User: The target is bacterial ferrous iron transport protein A: MNLDTLPIRASARITSIDWTAIPETEGHRLRSLGFDAGVKVQALHKGILFWRDPIAVRIGRMTVALRRKVAIAINCEQDT

The starting antibody Fv, numbered sequentially along each chain: VH: QVQLQESGAELVRPGASVKLSCKASGYTSTSSNMNWVKQRPGQGLEWIGNIYPSTLITNYNQKFKDKATLTVDKSSNTAYIQLSSPTSEDSAVYYCTRIDDSGEYWGQGTTLTVSA VL: DIQLTQSPALMSASPGEKVTMTCSASSSDGVAYWYQQKPRSSPKPWIYLTSNLDSGVPARFSGSGSGTSYSLTISSMEAEDAATYYCQQNDDNTWTFGGGTKLELK

Co-folded model of the target and the binder:
């Protein structure tokens, strides 16, 4: 699964990130924010207006908004 | 567009297991989160737990771990809560709630009364 | 596990008054969700991600906060705003509700 398919308010661990599917500038920002394999994330909310774009994600002590296209590139496994 | 229909009010004797239902209708998403919330008369909200229908993963409030069992029937879009060994402390309104891409929805609540 | 303490437990306000209620969390780095509940009704989603109004919520409502301190504000009290308000946070995969603030019309 990926961050786009992770259920709202679920926690997960990142398994891999397809950096080639993410624009270079945005990828540098995500790396500086700590996005990497093994990192814990939580989907907080989707569709701030009416759709699933953007997605609000908690990473560490931060809340980050991701576009759907970026969220699809971040593979994860839902915590049990 | 999503509607949650909870089962009708229940009157049960102490110790008689009870199963409450919550049927979702309308738009269906691949990523949903079905929760149950308890509210005793004149009291606040207590989260019991949730189930993710897509993965069948459940999470419980530690207080309810040995009281409540959450299940789902995907074919009927129905979530269930089973309460073991009911006591007067279990007399409450039980809400189901669904969170998906289209929003957050709450059922009308099911009143459970546990008699002497 | 986090604990959410809402204060005051009970308050009243006259029409037109500014209302502020608070929600204190035992740990930082969260966001808050707020619910409105009227008697004999289910809770309604009211504010999400600390500061965003849910659909149909009047613009006189606002939410704010960060770290361990969150608040819900009504800029000008109206009779229909009398209700109990609950804050909520996620603790990993679990939910925690505050004890609620009952707001009465004076």
């Amino acid at each position: 699964m990926n961050l786009d398919t992770l259920p709202i308010r679920a926690s997960a661990r990142i398994t891999s990130i397809d950096w080639t599917a993410i624009p270079e500038t945005e990828g540098h920002r995500l790396r500086s924010l700590g996005f990497d394999a093994g990192v814990k994330v939580q989907a907080l909310h989707k569709g701030i207006l009416f759709w699933r774009d953007p997605i609000a994600v908690r990473i560490g002590r931060m809340t980050v908004a991701l576009r759907r296209k970026v969220a699809i590139a971040i593979n994860c496994e839902q915590d049990t | 567009q999503v509607q949650l229909q909870e089962s009708g009010a229940e009157l049960v004797r102490p110790g008689a297991s009870v199963k409450l239902s919550c049927k979702a209708s309308g738009y269906t998403s691949t990523s949903s989160n079905m929760n149950w919330v308890k509210q005793r008369p004149g009291q606040g909200l207590e989260w019991i737990g949730n189930i993710y229908p897509s993965t069948l993963i459940t999470n419980y409030n530690q207080k309810f771990k040995d009281k409540a069992t959450l299940t789902v029937d995907k074919s009927s879009n129905t979530a269930y809560i089973q309460l073991s060994s009911p006591t007067s402390e279990d007399s409450a309104v039980y809400y189901c709630t669904r969170i998906d891409d289209s929003g957050e929805y709450w059922g009308q609540g099911t009143t459970l009364t546990v008699s002497a | 596990d986090i604990q959410l303490t809402q204060s005051p437990a009970l308050m009243s306000a006259s029409p037109g008054e500014k209302v502020t209620m608070t929600c204190s969390a035992s740990s930082s780095d969260g966001v808050a969700y707020w619910y409105q509940q009227k008697p004999r009704s289910s809770p309604k989603p009211w504010i999400y991600l600390t500061s965003n109004l849910d659909s149909g919520v009047p613009a006189r409502f606002s939410g704010s906060g960060s770290g361990t301190s969150y608040s819900l504000t009504i800029s000008s009290m109206e009779a229909e705003d009398a209700a109990t308000y609950y804050c909520q946070q996620n603790d990993d995969n679990t939910w925690t509700f505050g004890g609620g603030t009952k707001l009465e019309l004076k």

Model: All structures and outcomes here are computed predictions, and none is an experimental measurement.

User: The first trial pairs VH Ser31Asn with VL Trp95Leu. What happens?

Model: It ranks about the same, so the start remains the working design. In CDR-H1, Ser31 rests against target Pro7, whereas Asn only skims that stretch. In CDR-L3, Leu gives up most of the tryptophan's contact with target Arg9. VH Asp101 also loses its salt bridge to target Arg52, at no evident cost.

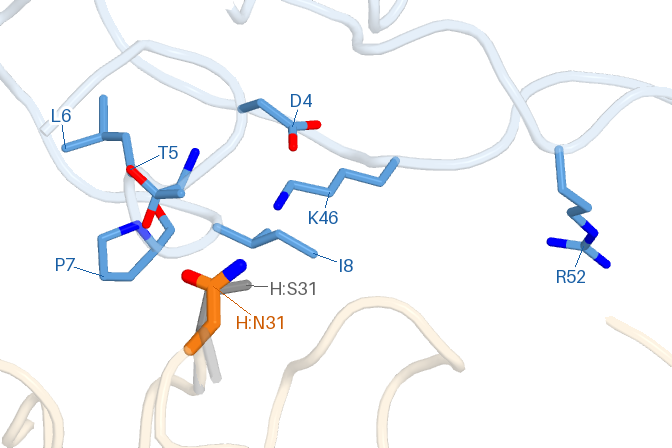
VH Ser31Asn near target Thr5 and Pro7, with the old side chain gray, the new one orange and target residues blue. The close-ups each come from a single predicted structure, whose polar contacts are dashed; the text counts only contacts that most of the models share.

User: What about VH Asp101Gly with VL Leu49Trp?

Model: Predicted affinity decreases sharply, and the complex cannot be placed reliably. Gly removes the CDR-H3 carboxylate that paired with target Arg52. Leu49, in CDR-L2, fitted against target Leu44, His45 and Ala56, where Trp may be too bulky.

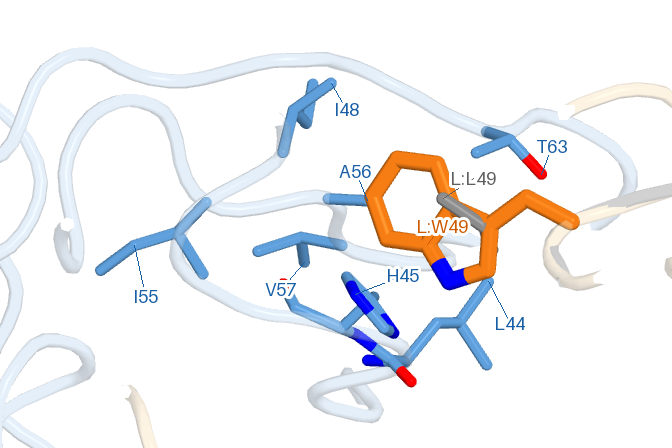
VL Leu49Trp laid onto the earlier pose, near target Leu44, His45 and Ala56.

User: And VH Glu104Trp with VL Trp95Tyr?

Model: This ranks far worse, with no dependable binding geometry. Both original residues meet target Arg9, Glu104 through a salt bridge from CDR-H3. Replacing that charge partner with a large neutral ring is a plausible cause, though Tyr95 may contribute.

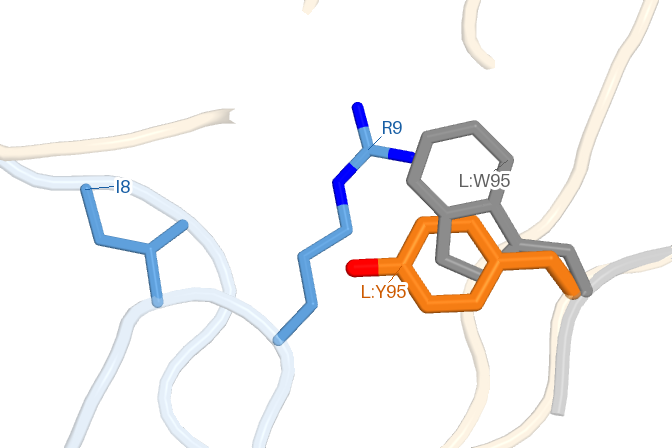
VL Trp95Tyr laid onto the earlier pose, beside target Ile8 and Arg9.

User: How do VL Tyr48Ile and Asp92Tyr fare?

Model: The ranking is essentially unchanged, and neither is kept. Ile48, in the framework, still leans on target His45. In CDR-L3, Tyr92 trades a salt bridge with target Lys40 for packing against Lys40 and Ser11, keeping the backbone hydrogen bond to Gln42. That salt bridge appears dispensable.

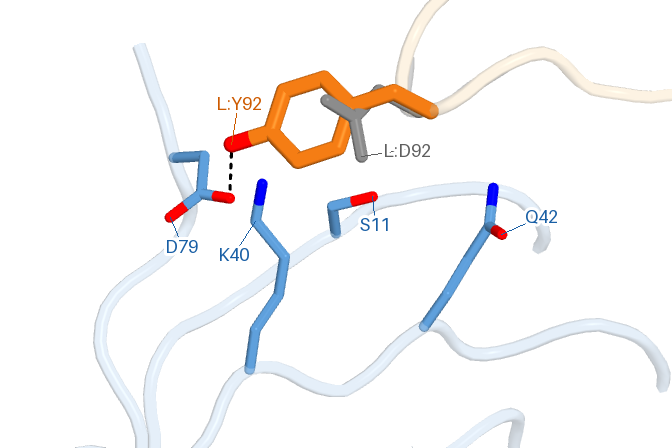
VL Asp92Tyr with target Ser11, Lys40 and Gln42.

User: Next is VL Asn93Asp with Trp95Leu.

Model: Predicted affinity decreases steeply, and the pose becomes uncertain. Leu95 was tolerated in the first trial, so suspicion falls on Asp93 or the combination. Asn93 lay loosely near target Asp79, which might repel an added negative charge.

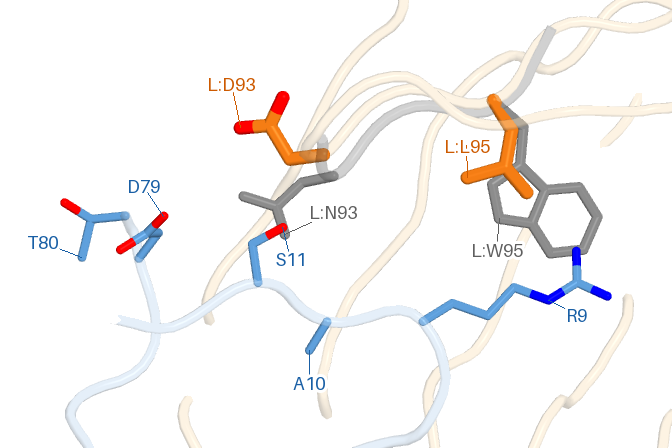
VL Asn93Asp and Trp95Leu laid onto the earlier pose, near target Arg9, Ser11 and Asp79.

User: What do VL Asn90Phe and Asp92Glu do?

Model: The pair ranks far better and becomes the working design. Asn90 touched only target Arg9, while Phe spreads across Arg9, Ala10, Gln42 and Leu44, its backbone hydrogen bonding to Arg58. Glu92 loses the Lys40 salt bridge and makes little contact. The ring's broad surface is the likelier source of the gain, although the mutations come together.

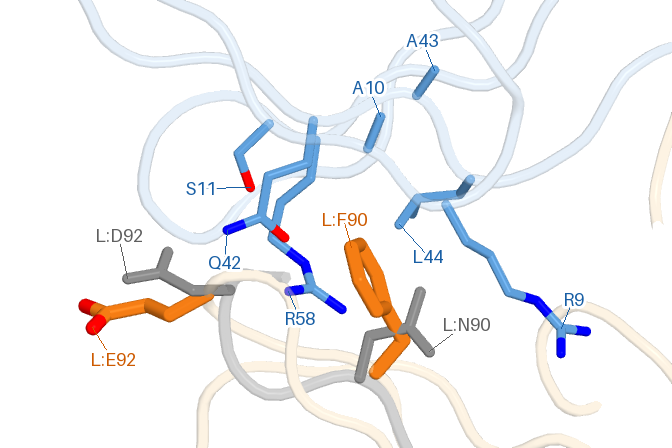
VL Asn90Phe and Asp92Glu with target Arg9, Ala10, Gln42, Leu44 and Arg58.

User: From there, what about VL Asp29Ser and Asn93His?

Model: The ranking holds level, so the working design stands. In CDR-L1, Ser29 exchanges a salt bridge with target Arg61 for a backbone hydrogen bond to Arg58. His93 drops the hydrogen bonds that Asn now makes with target Ser11. VL Glu92 picks up Ser11 and Lys40, perhaps compensating.

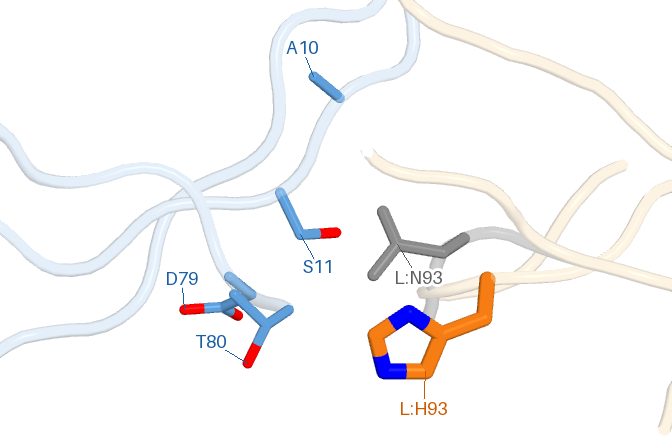
VL Asn93His near target Ser11, Asp79 and Thr80.

User: And VL Asp91Arg with Glu92Ala?

Model: That ranks worse. Asp91, in CDR-L3, had a hydrogen bond to target Gln42 and a salt bridge to Arg58. Arg keeps neither and brings like charges together, a likely penalty. Ala92, like Glu before it, hardly reaches the target.

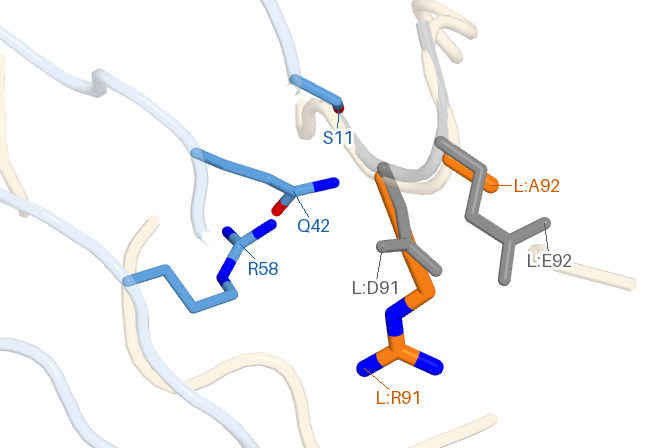
VL Asp91Arg and Glu92Ala near target Ser11, Gln42 and Arg58.

User: What comes of VH Asp101Tyr with VL Val31Asp?

Model: Predicted affinity decreases greatly, despite new contacts. Tyr101 abandons the aspartate's current salt bridge with target Lys46, lying against Ile8, Ile55 and Arg68 instead. Asp31 bonds to target Arg58 and Thr63, which Val only grazed. Contacts with target Arg9, Ala10 and Ala56 are lost elsewhere, suggesting a disturbed fit.

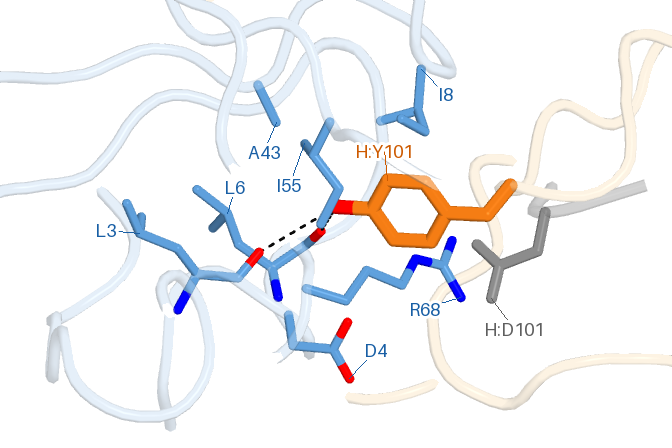
VH Asp101Tyr among target Leu3, Leu6, Ile8, Ile55 and Arg68.

User: How about VH Ser102Phe with VL Asp29Gly?

Model: It ranks much worse. Ser102, in CDR-H3, had no stable contact, and Phe merely brushes target Ile48. Gly29 loses the Arg61 salt bridge, but Ser29 did so harmlessly. Loop flexibility from glycine or poorly accommodated bulk from Phe could be responsible; the contacts do not settle it.

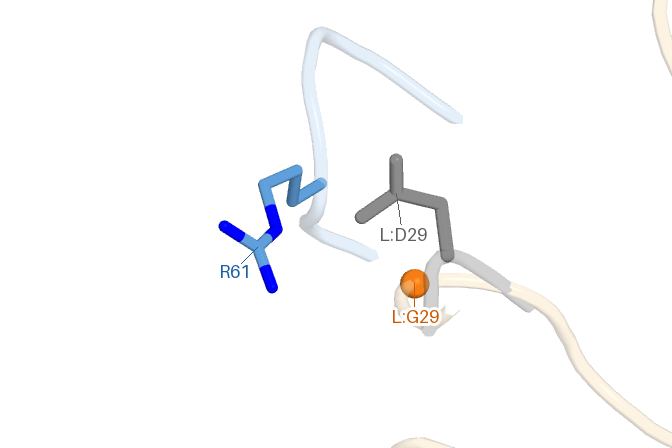
VL Asp29Gly beside target Arg61.

User: Suppose VL takes Phe90Ile and Glu92Ile?

Model: The result ranks far worse. Ile90 retains target Arg9, Gln42 and Leu44 but misses Ala10, while the backbone of Ile92 gains a hydrogen bond to Ser11. These modest changes explain little, though a branched side chain may fill the site less well than a flat ring.

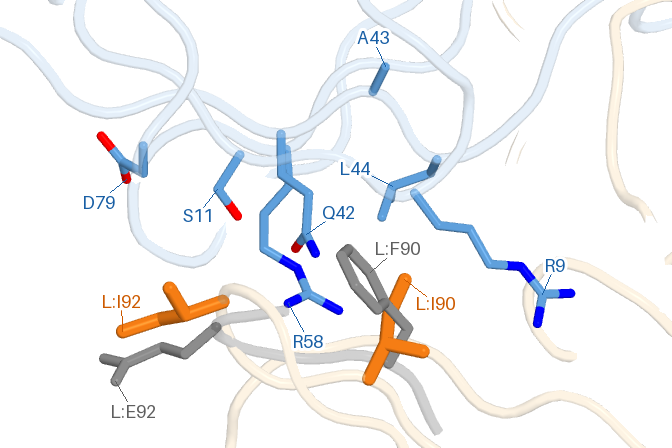
VL Phe90Ile and Glu92Ile with target Arg9, Ser11, Gln42 and Leu44.

User: What about VH Ser31Asn with VL Trp95Glu?

Model: Predicted affinity increases, and both mutations join the working design. Asn31 keeps the serine's hydrogen bond to the target Thr5 backbone and adds packing against Thr5 and Pro7. Glu95 replaces ring contact with a salt bridge to target Arg9, which probably suits a positive side chain reaching in between VH and VL.

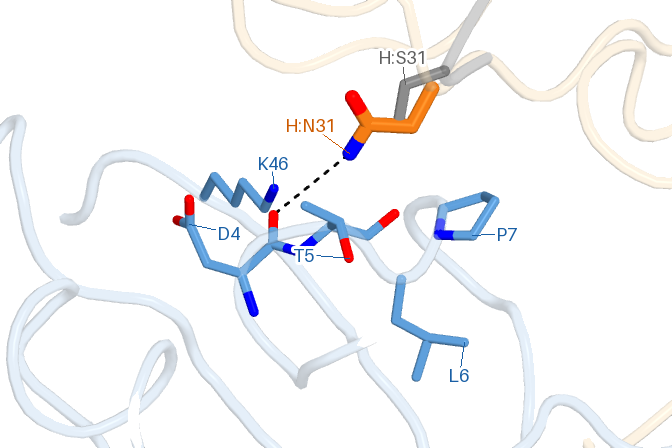
VH Ser31Asn with target Thr5 and Pro7.

User: Then VH Tyr52Glu and Thr55Ser, both in CDR-H2?

Model: Together they rank far worse. Tyr52 covered target Pro7 and Ala10 and hydrogen bonded to the Arg9 backbone, whereas Glu scarcely reaches Pro7. Ser55 loses the threonine's hydrogen bond to target Gln78. A carboxylate is probably a poor substitute for a ring on this nonpolar patch.

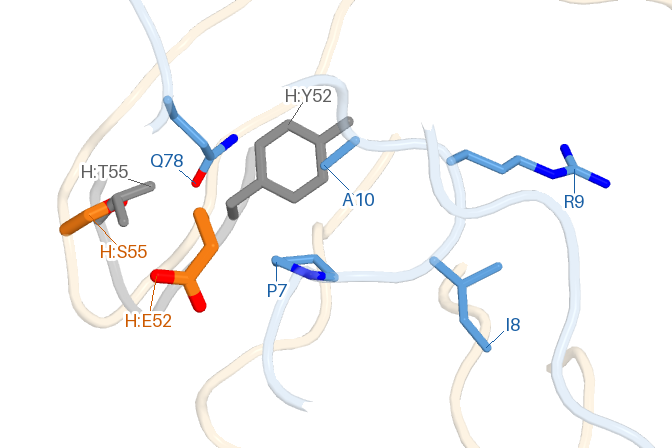
VH Tyr52Glu and Thr55Ser near target Pro7, Arg9, Ala10 and Gln78.

User: What if two acids are shortened, with VH Glu104Asp and VL Glu92Asp?

Model: Predicted affinity decreases. Asp104 no longer forms the salt bridge with target Arg9, apparently falling short. Asp92 goes from resting against target Ser11 to bonding with Ser11 and Lys40, yet the pair still loses ground. Reach seems to matter as well as charge.

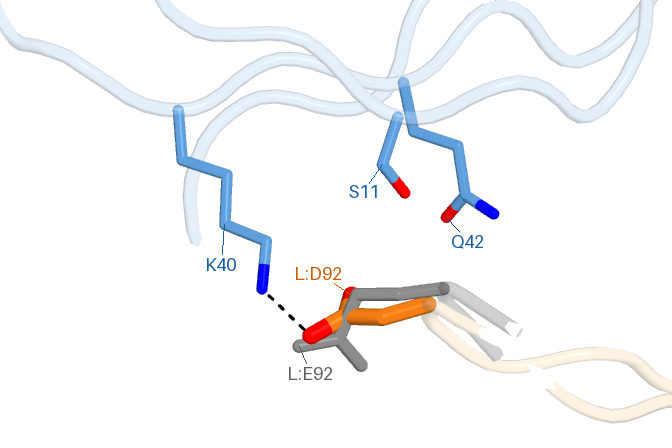
VL Glu92Asp with target Ser11, Lys40 and Gln42.

User: And VL Phe90Asn with Glu95Leu?

Model: This ranks much worse. Asn90 surrenders the ring's packing across target Arg9, Gln42 and Leu44, and Leu95 cannot form the salt bridge with Arg9. Framework VL Tyr35 also loses its hydrogen bond to that arginine, leaving it less well held.

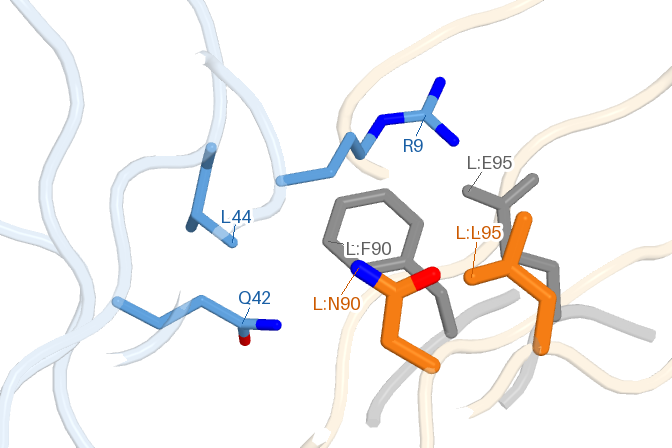
VL Phe90Asn and Glu95Leu near target Arg9, Gln42 and Leu44.

User: How does VH Asp101Tyr do alongside VL Glu92Gln?

Model: It ranks worse. Tyr101 still touches target Lys46 but cannot pair with its charge, and Gln92 swaps packing on target Ser11 for a backbone hydrogen bond. Both remove a negative charge, which may be unfavorable against this basic surface.

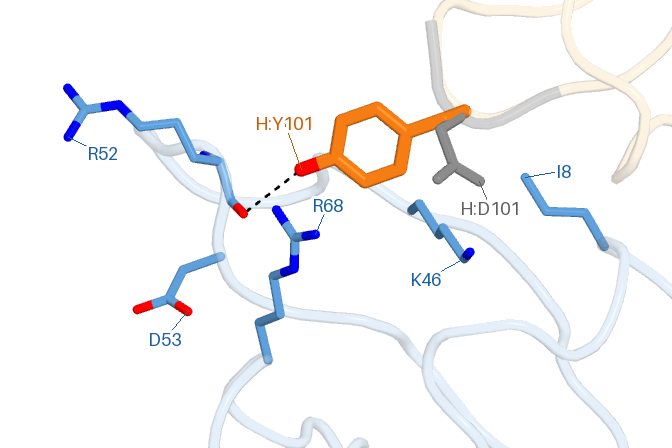
VH Asp101Tyr near target Ile8, Lys46 and Arg52.

User: What about VH Thr55Arg with VL Gly30Asn?

Model: The pair ranks better and is carried forward. Arg55 gives up the hydrogen bond to target Gln78 and only grazes Gln78 and Met1. In CDR-L1, Asn30 hydrogen bonds to target Arg58, which Gly hardly contacted, and VH Tyr52 gains a bond to the target Ala10 backbone. These additions may outweigh the loss.

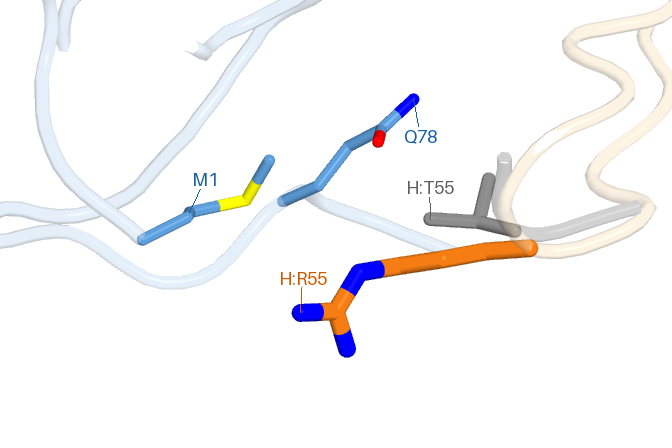
VH Thr55Arg near target Met1 and Gln78.

User: Which design is best overall, and what does this target want?

Model: This last working design ranks far better than the start, with a confidently predicted interface. It carries VH Ser31Asn and Thr55Arg, plus VL Gly30Asn, Asn90Phe, Asp92Glu and Trp95Glu.

Its sequence is: VH: QVQLQESGAELVRPGASVKLSCKASGYTSTNSNMNWVKQRPGQGLEWIGNIYPSRLITNYNQKFKDKATLTVDKSSNTAYIQLSSPTSEDSAVYYCTRIDDSGEYWGQGTTLTVSA VL: DIQLTQSPALMSASPGEKVTMTCSASSSDNVAYWYQQKPRSSPKPWIYLTSNLDSGVPARFSGSGSGTSYSLTISSMEAEDAATYYCQQFDENTETFGGGTKLELK

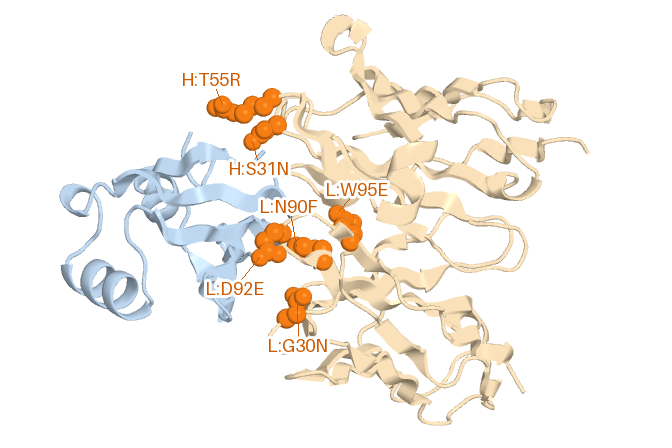
The final complex, with the target pale blue, the binder pale orange and side chains that differ from the start as orange spheres.

The predictions favor surrounding target Arg9 with long acids at VH Glu104 and VL Glu95, supported by hydrogen bonds from VL Tyr35 and Gln88. They favor aromatic rings at VL Phe90, over target Gln42 and Leu44, and VH Tyr52, over Pro7 and Ala10. Around the edge, they prefer VH Asp101 facing target Lys46, a moderately sized VL Leu49 against Leu44 and His45, and asparagines at VH 31 and VL 30 to meet Thr5 and Arg58.

Because mutations come in pairs, these preferences are inferences. The predictions argue against replacing either ring, shortening VH Glu104, putting a positive charge at VL 91 or adding bulk at VL 49. Nor do they reward acids everywhere, since designs with new ones at VH 52, VL 31 or VL 93 all rank far worse.